Nanobody variants against the HPr-like protein Crh

The target was the HPr-like protein Crh from Planctomycetota.

Target sequence: MTQSSSSISSTSGDDDPVDTDAARAETVAVVCNRLGMHARPAMSFVDTASQYVSDIHVIKKEQKVDAKSIMQLMMLAATQGTELRIVAEGSDAQAAVEALKSLVDRGFDE

Starting nanobody, numbered sequentially along the chain: QLQLVESGGGLVQPGGSLRLSCEASGFTGTFLLMAWYRQAPGKQRELVAFIDSDGDTAYADSVKGRFTISRDNAKNTVYLQMNSLRPEDTAIYYCAKLDELAPGDYKEYWGKGTPVTVSS

Predicted starting complex, target first:
């Protein structure tokens, strides 16, 4: 939360500027399997991401895609050695990034 | 017997057109997507385009506006119409298919490839 960092002694329950999207987590994972994120790994990633209610994005350099979209994930064309930033926003954001990082770290179980 | 058979490759001059076909036969899983990949000498295989089971399509930036993927469900055939071809499109083009055999059980299939050469 960077919207207001002033030392305001506001209390909950009247007019607090509550940002309900404040739950955010991110991690970095490096593609380690020889064939990279081809269709099967991409689908496994989508299936895992879809288990979480958070909005999840994957960033490769300047490309940002929806982790729950097979079409967008395939367009990343992530190869072995590619660094992926995984960003989740929602109530289960931390669990989502941990699950997705684990999947990538295991080489998509290939 | 399961087969993905690509055809339509060949030699063409820059600015020309080719239409690739990929015929899928013998598949019994639930269709999820079919894709075209390409691999130029000395480079990694790269995604060119795909079409999913809903008919939605996506393209690599390098081919947007020039290539069109389409599917004929009746013939289990996917096409890649390649227009305004450039020397950098020279590659072996591979058809790929992703099926779901059971919930959470995915299988990827690859064709043998069809060569495309774009040269003066």
């Amino acid at each position: 939360m960077t919207q207001s960092s002033s030392s305001i002694s506001s209390t909950s329950g009247d007019d607090d500027p509550v940002d309900t999207d404040a739950a955010r987590a991110e991690t970095v994972a490096v593609v380690c399997n020889r064939l990279g994120m081809h269709a099967r790994p991409a689908m496994s990633f989508v299936d895992t991401a879809s288990q979480y209610v958070s909005d999840i994005h994957v960033i490769k350099k300047e490309q940002k895609v929806d982790a729950k979209s097979i079409m967008q994930l395939m367009m990343l064309a992530a190869t072995q050695g590619t660094e992926l930033r995984i960003v989740a926003e929602g109530s289960d954001a931390q669990a989502a990034v941990e699950a997705l990082k684990s999947l990538v770290d295991r080489g998509f179980d290939e | 017997q399961l087969q993905l058979v690509e055809s339509g490759g060949g030699l063409v001059q820059p600015g020309g057109s080719l239409r690739l076909s990929c015929e899928a036969s013998g598949f019994t899983g639930t269709f999820l997507l079919m894709a075209w990949y390409r691999q130029a000498p000395g480079k990694q295989r790269e995604l060119v385009a795909f079409i999913d089971s809903d008919g939605d399509t996506a393209y690599a930036d390098s081919v947007k506006g020039r290539f069109t993927i389409s599917r004929d469900n009746a013939k289990n055939t996917v096409y890649l119409q390649m227009n305004s071809l450039r020397p950098e499109d020279t590659a072996i083009y591979y058809c790929a298919k992703l099926d779901e055999l059971a919930p959470g059980d995915y299988k990827e299939y690859w064709g043998k490839g069809t060569p495309v050469t774009v040269s003066s």

All structures and binding effects were predicted by computation, and none was measured.

The first design, with phenylalanine in place of Tyr106 in the binder's CDR3 loop, was predicted to be harmless. The ring still lay against the target's Met43 and Asp47, but without the hydroxyl it lost its hydrogen bond to Asp47. The binder's Glu108 also stopped packing against target His38. The starting nanobody remained the parent, the best design so far.

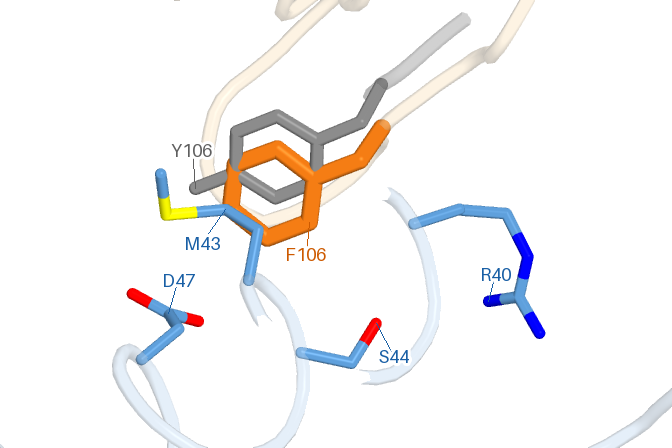
Phenylalanine (new, orange) in place of Tyr106 (old, gray), with target Arg40, Met43, Ser44 and Asp47 (blue). In every panel, a dashed line is a polar contact in that particular model; the text counts only contacts that most of the models share.

Isoleucine in place of Leu101, also in CDR3, was predicted to be harmful. The leucine had no consistent target contact, and the variant could not be placed reliably, so contacts did not explain the loss.

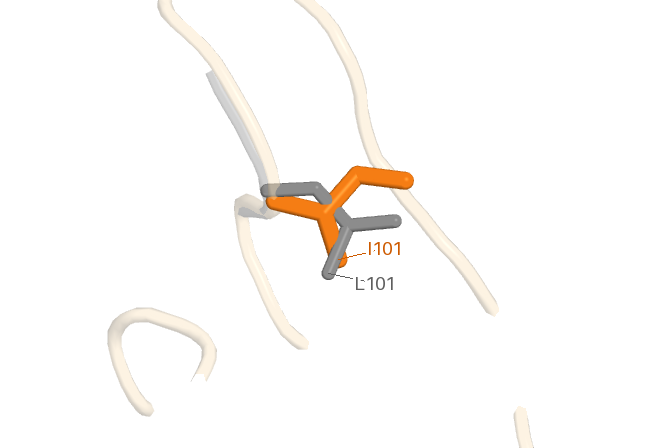
Isoleucine in place of Leu101.

Arginine in place of Glu108 in CDR3 was predicted to destabilize the complex. The glutamate had rested against the target's His38 and Ala39, hydrogen-bonding to the histidine and the alanine's backbone. No dependable binding mode emerged with arginine, whose longer, positive side chain probably could not substitute for a hydrogen-bond acceptor.

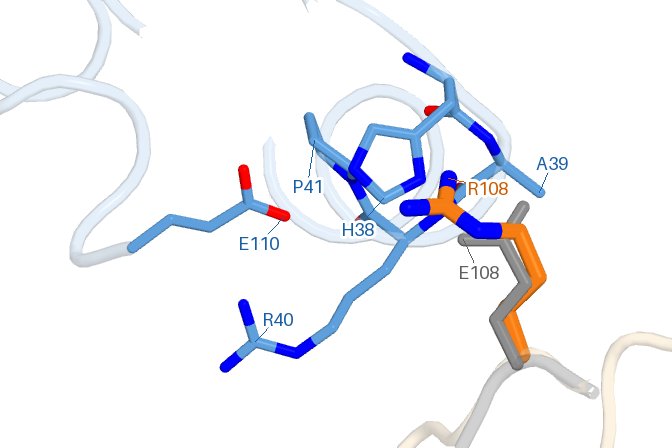
Arginine in place of Glu108, overlaid on the parent's pose, with target His38, Ala39 and Arg40.

With phenylalanine in place of Thr57 in CDR2, the predicted effect was neutral, and the parent was kept. Both residues only grazed the target's Met71, although the binder's Phe50 gained contact with target Met75.

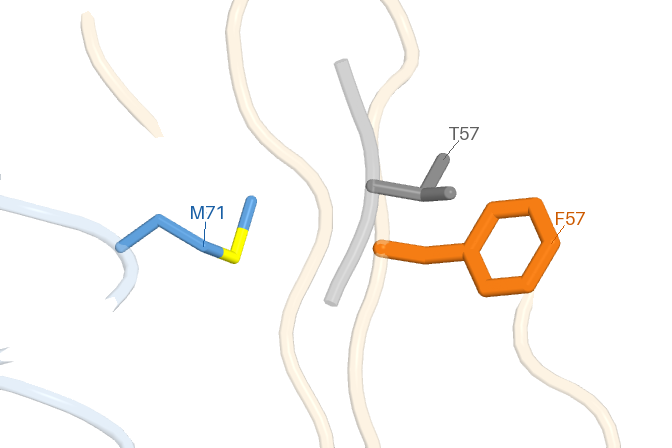
Phenylalanine in place of Thr57, with target Met71.

The next design put aspartate in place of Ala58 in CDR2 and tryptophan in place of both Leu98 and Tyr106 in CDR3, and was predicted to be harmful. On the target, Ala58 had touched Met71 and Met75, Leu98 had covered Ala39, Arg40 and Met43, and Tyr106 had met Met43 and Asp47. The variant's placement was uncertain. Charge beside the methionines or crowding by the larger rings could have been responsible.

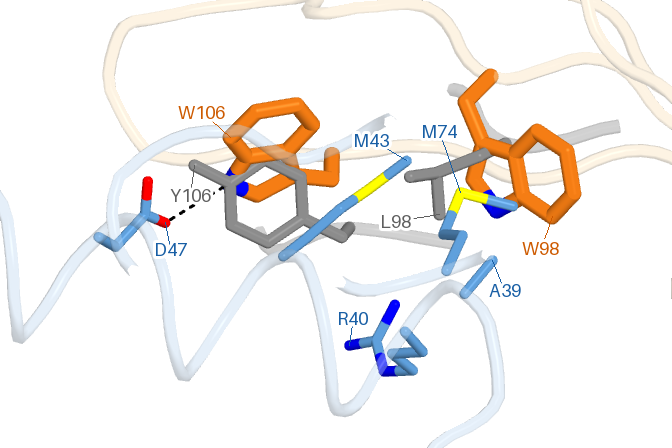
Tryptophans in place of Leu98 and Tyr106, with target Ala39, Arg40, Met43, Asp47 and Met74.

Lysine in place of Leu98, phenylalanine in place of Tyr106 and glutamine in place of Glu108 were together predicted to destabilize the complex. No trustworthy arrangement was found. These CDR3 mutations put a charge near the target's Arg40, removed the hydroxyl bonded to its Asp47 and neutralized the partner of its His38. Since the phenylalanine alone had been tolerated, suspicion fell on the other two.

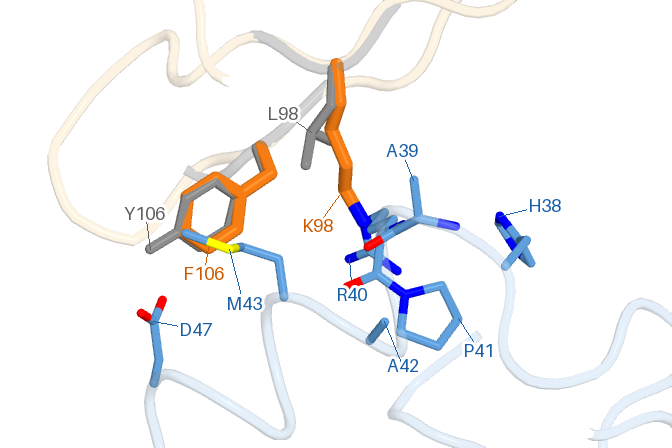
Lysine in place of Leu98 and phenylalanine in place of Tyr106, overlaid on the parent's pose, with target Ala39, Arg40, Met43 and Asp47.

Serine in place of Glu100, with glycine in place of both Ala102 and Lys107, was predicted to stabilize the complex greatly. None of these CDR3 positions held a steady target contact before or after, though the binder's Phe50 gained contact with target Met75. Smaller, uncharged residues may have let the loop settle more easily, but the contacts gave no clear explanation, and no single mutation could be credited. This design became the parent.

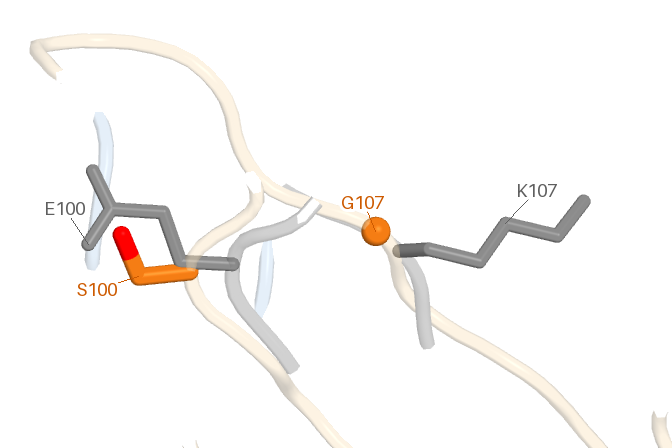
Serine in place of Glu100 and glycine in place of Lys107.

On this parent, phenylalanine in place of Tyr106 was predicted to be very harmful. Again the ring stayed against the target's Met43 and Asp47 and lost the hydrogen bond, while the binder's Ala58 gained contact with target Met71. The hydroxyl may have mattered more in the altered loop, a reminder that a mutation's effect can depend on the surrounding sequence.

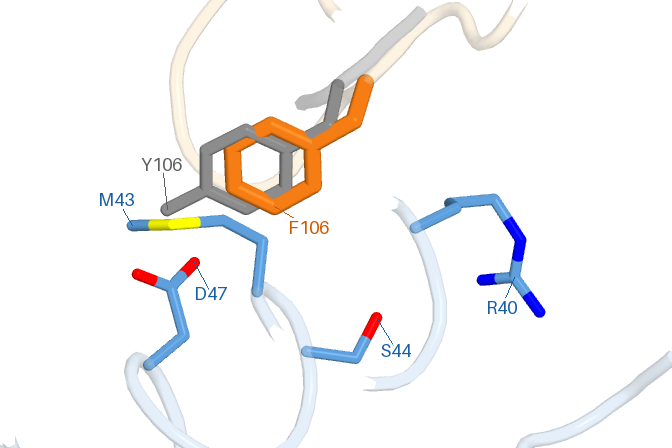
Phenylalanine in place of Tyr106, with target Arg40, Met43, Ser44 and Asp47.

Glutamine in place of the binder's Leu98 was predicted to destabilize the complex severely. The nanobody adopted a different pose, in which this residue left the target's Ala39, Arg40 and Met43 for Met71 and Met75, hydrogen-bonding to the Met71 backbone. Together with the tryptophan and lysine designs, this suggested that the original site suited a medium-sized nonpolar side chain.

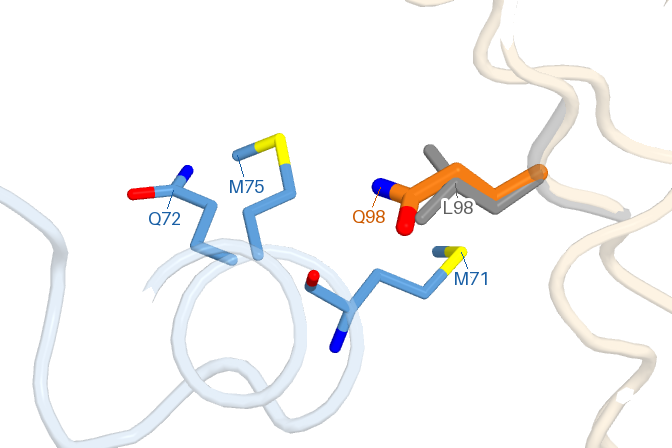
Glutamine in place of Leu98, with the parent overlaid on the variant's pose, beside target Met71, Gln72 and Met75.

Glycine in place of Ala35 in CDR1, valine in place of Thr57 and aspartate in place of Glu108 were jointly predicted to be harmful. The first two positions had little or no target contact either way. In this parent, Glu108 hydrogen-bonded to the target's His38 and the backbone of Ala39 and Arg40, but the shorter aspartate kept only the His38 bond. Lost reach was a plausible cause, although packing also shifted elsewhere, including the loss of binder Phe50's contact with target Met75.

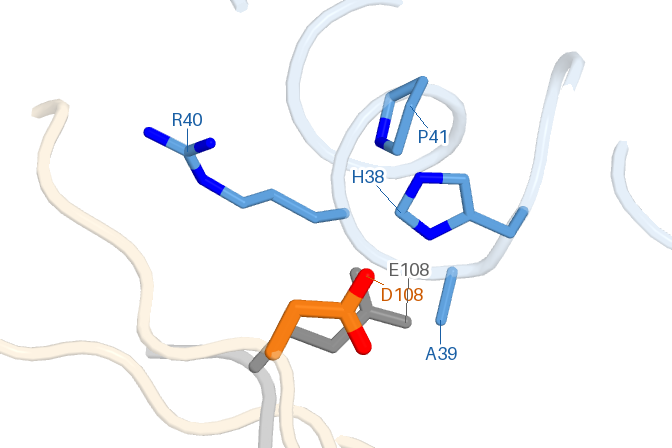
Aspartate in place of Glu108, with target His38, Ala39, Arg40 and Pro41.

For methionine in place of Leu33 in CDR1, the prediction was a large destabilization. Leucine had only brushed the target's Ala39, Ile70 and Met74. Methionine pressed against the latter two, but the binder's Glu108 lost its bond to the target's Ala39 backbone. The longer side chain may have gained local packing at a neighbor's expense.

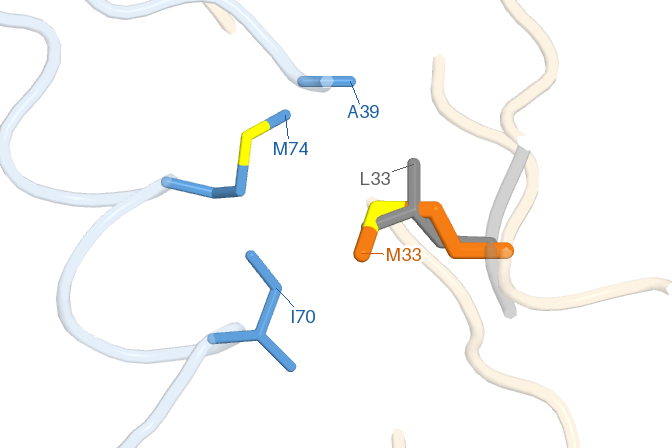
Methionine in place of Leu33, with target Ala39, Ile70 and Met74.

Isoleucine in place of Tyr59 in CDR2 was predicted to be harmless. Either side chain merely skimmed the target's Met75, and the parent was unchanged.

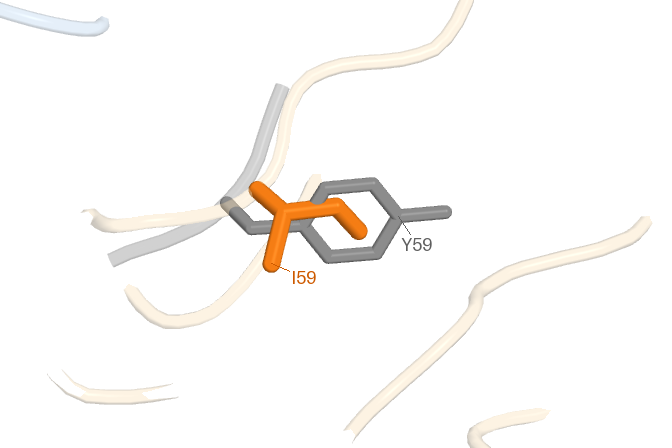
Isoleucine in place of Tyr59.

Tryptophan in place of the binder's Leu33 was predicted to be very harmful. The variant had no reliable placement. As with methionine, the space beside the target's Ala39, Ile70 and Met74 seemed unsuited to a side chain reaching farther than leucine.

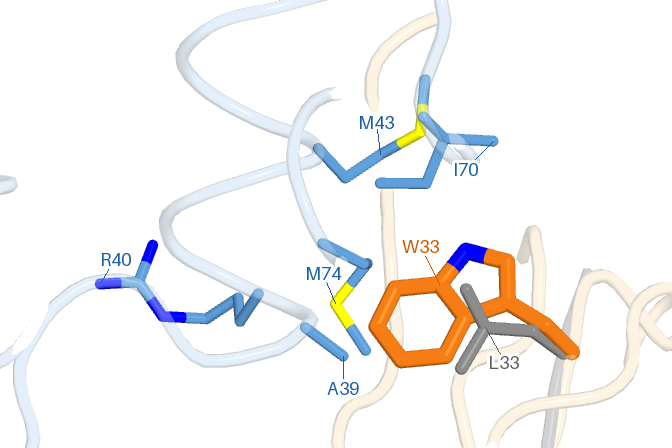
Tryptophan in place of Leu33, overlaid on the parent's pose, with target Ala39, Ile70 and Met74.

Isoleucine in place of Asp52 in CDR2 was predicted to be helpful. Aspartate had hardly reached the target's Met71, whereas isoleucine packed against it, and the binder's Leu33 settled onto target Ala39. A nonpolar side chain probably suited the methionine better than a carboxylate, which is costly to shield from water. This design became the parent.

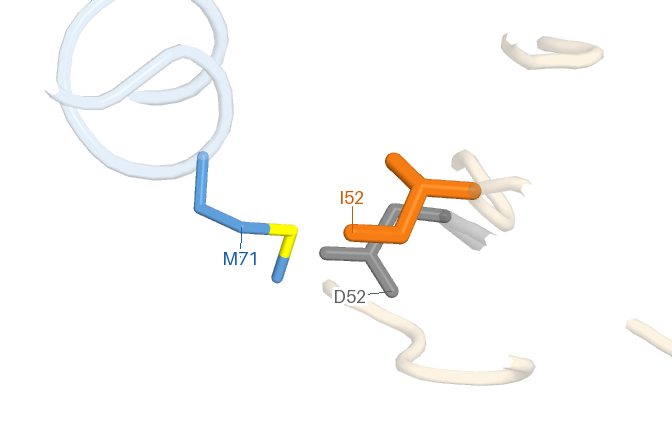
Isoleucine in place of Asp52, with target Met71.

Aspartate in place of Leu33, serine in place of Ala35 and glutamate in place of Asp56 were predicted to destabilize the complex greatly. In CDR1, Leu33 had lain against the target's Ala39 and Met74, with Ala35 just reaching Met74, while Asp56 in CDR2 had contacted target Met71. The variant could not be positioned with confidence. Charge in the leucine's nonpolar site was a likely cause, though it was not tested alone.

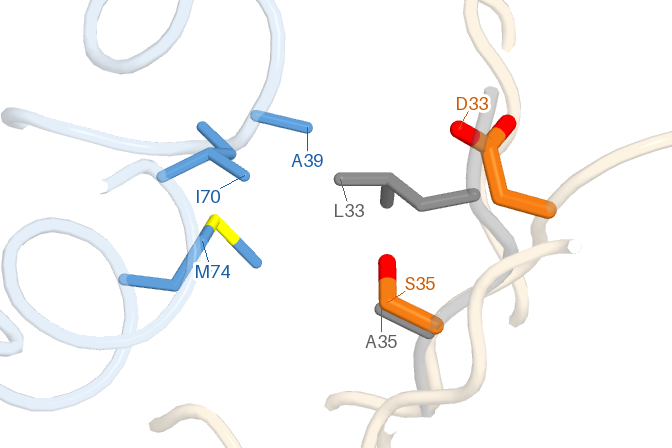
Aspartate in place of Leu33 and serine in place of Ala35, overlaid on the parent's pose, with target Ala39, Ile70 and Met74.

A design with isoleucine in place of Leu32, glutamate in place of Asp56 and alanine in place of Gly102 was predicted to be harmless. Ile32 in CDR1 gained contact with the target's Met43, Glu56 stayed against target Met71, and Ala102 in CDR3 had no lasting target contact. The added packing brought no net benefit, and the parent was retained.

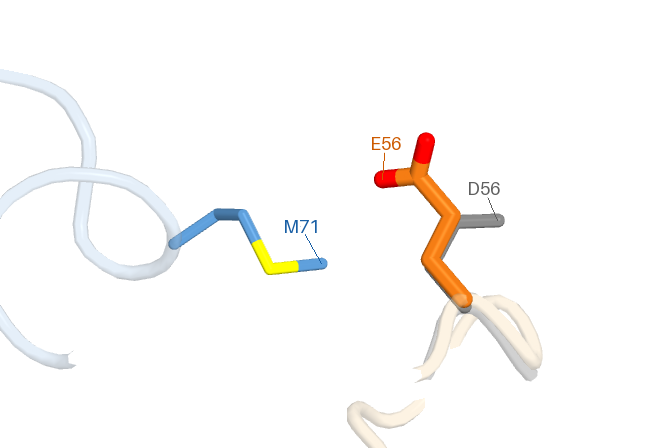
Glutamate in place of Asp56, with target Met71.

Phenylalanine in place of Tyr59 in CDR2 left predicted stability about the same. Both rings made only glancing contact with the target's Met75. A hydrogen bond appeared between framework Gln44 and target Thr79, but the mutation was not carried forward.

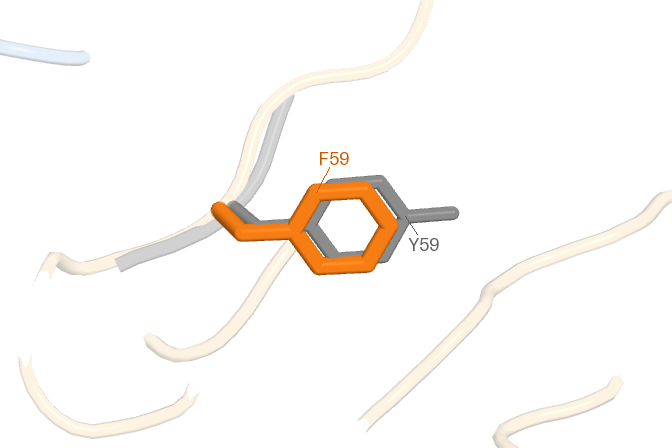
Phenylalanine in place of Tyr59.

The best design overall carried isoleucine in place of Asp52, serine in place of Glu100, and glycine in place of Ala102 and Lys107. It was predicted to form a far more stable complex than the starting nanobody, with a confidently modelled interface.

Final sequence: QLQLVESGGGLVQPGGSLRLSCEASGFTGTFLLMAWYRQAPGKQRELVAFIISDGDTAYADSVKGRFTISRDNAKNTVYLQMNSLRPEDTAIYYCAKLDSLGPGDYGEYWGKGTPVTVSS

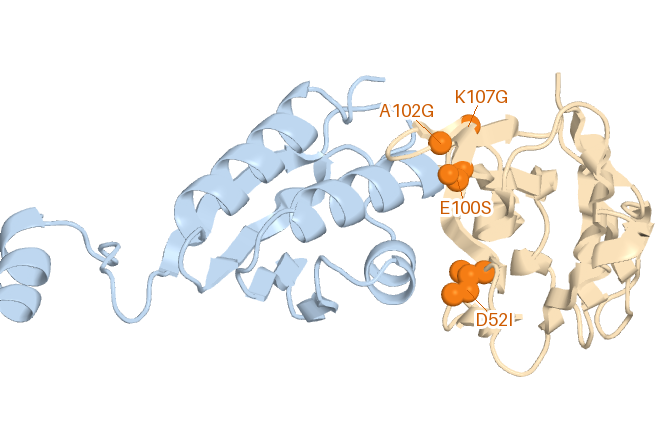
The final complex, with the target pale blue, the binder pale orange and the mutated side chains as orange spheres.

Against the target's Met71, Met74 and Met75, the predictions favored a largely nonpolar binder surface of Leu47, Phe50, Ile52 and Ala58, with Asp56 also touching Met71. They favored leucine at binder position 33, against target Ala39 and Met74, and at 98, against target Ala39, Arg40 and Met43. Designs with longer, bulkier or polar residues at these two positions all fared worse.

The favored polar partners were the binder's Tyr106, whose hydroxyl reached target Asp47, and Glu108, which reached target His38 and the backbone of Ala39 and Arg40. Designs that shortened, neutralized or reversed the charge of that glutamate were disfavored. In the framework, Tyr37 and Trp110 lay against target His38 and Arg45 against target Leu35, though none was varied. Away from the contacts, the predictions favored keeping the binder's Leu101 and using small, uncharged residues at 100, 102 and 107 as a set, while the mutations tried at 57 and 59 offered no gain.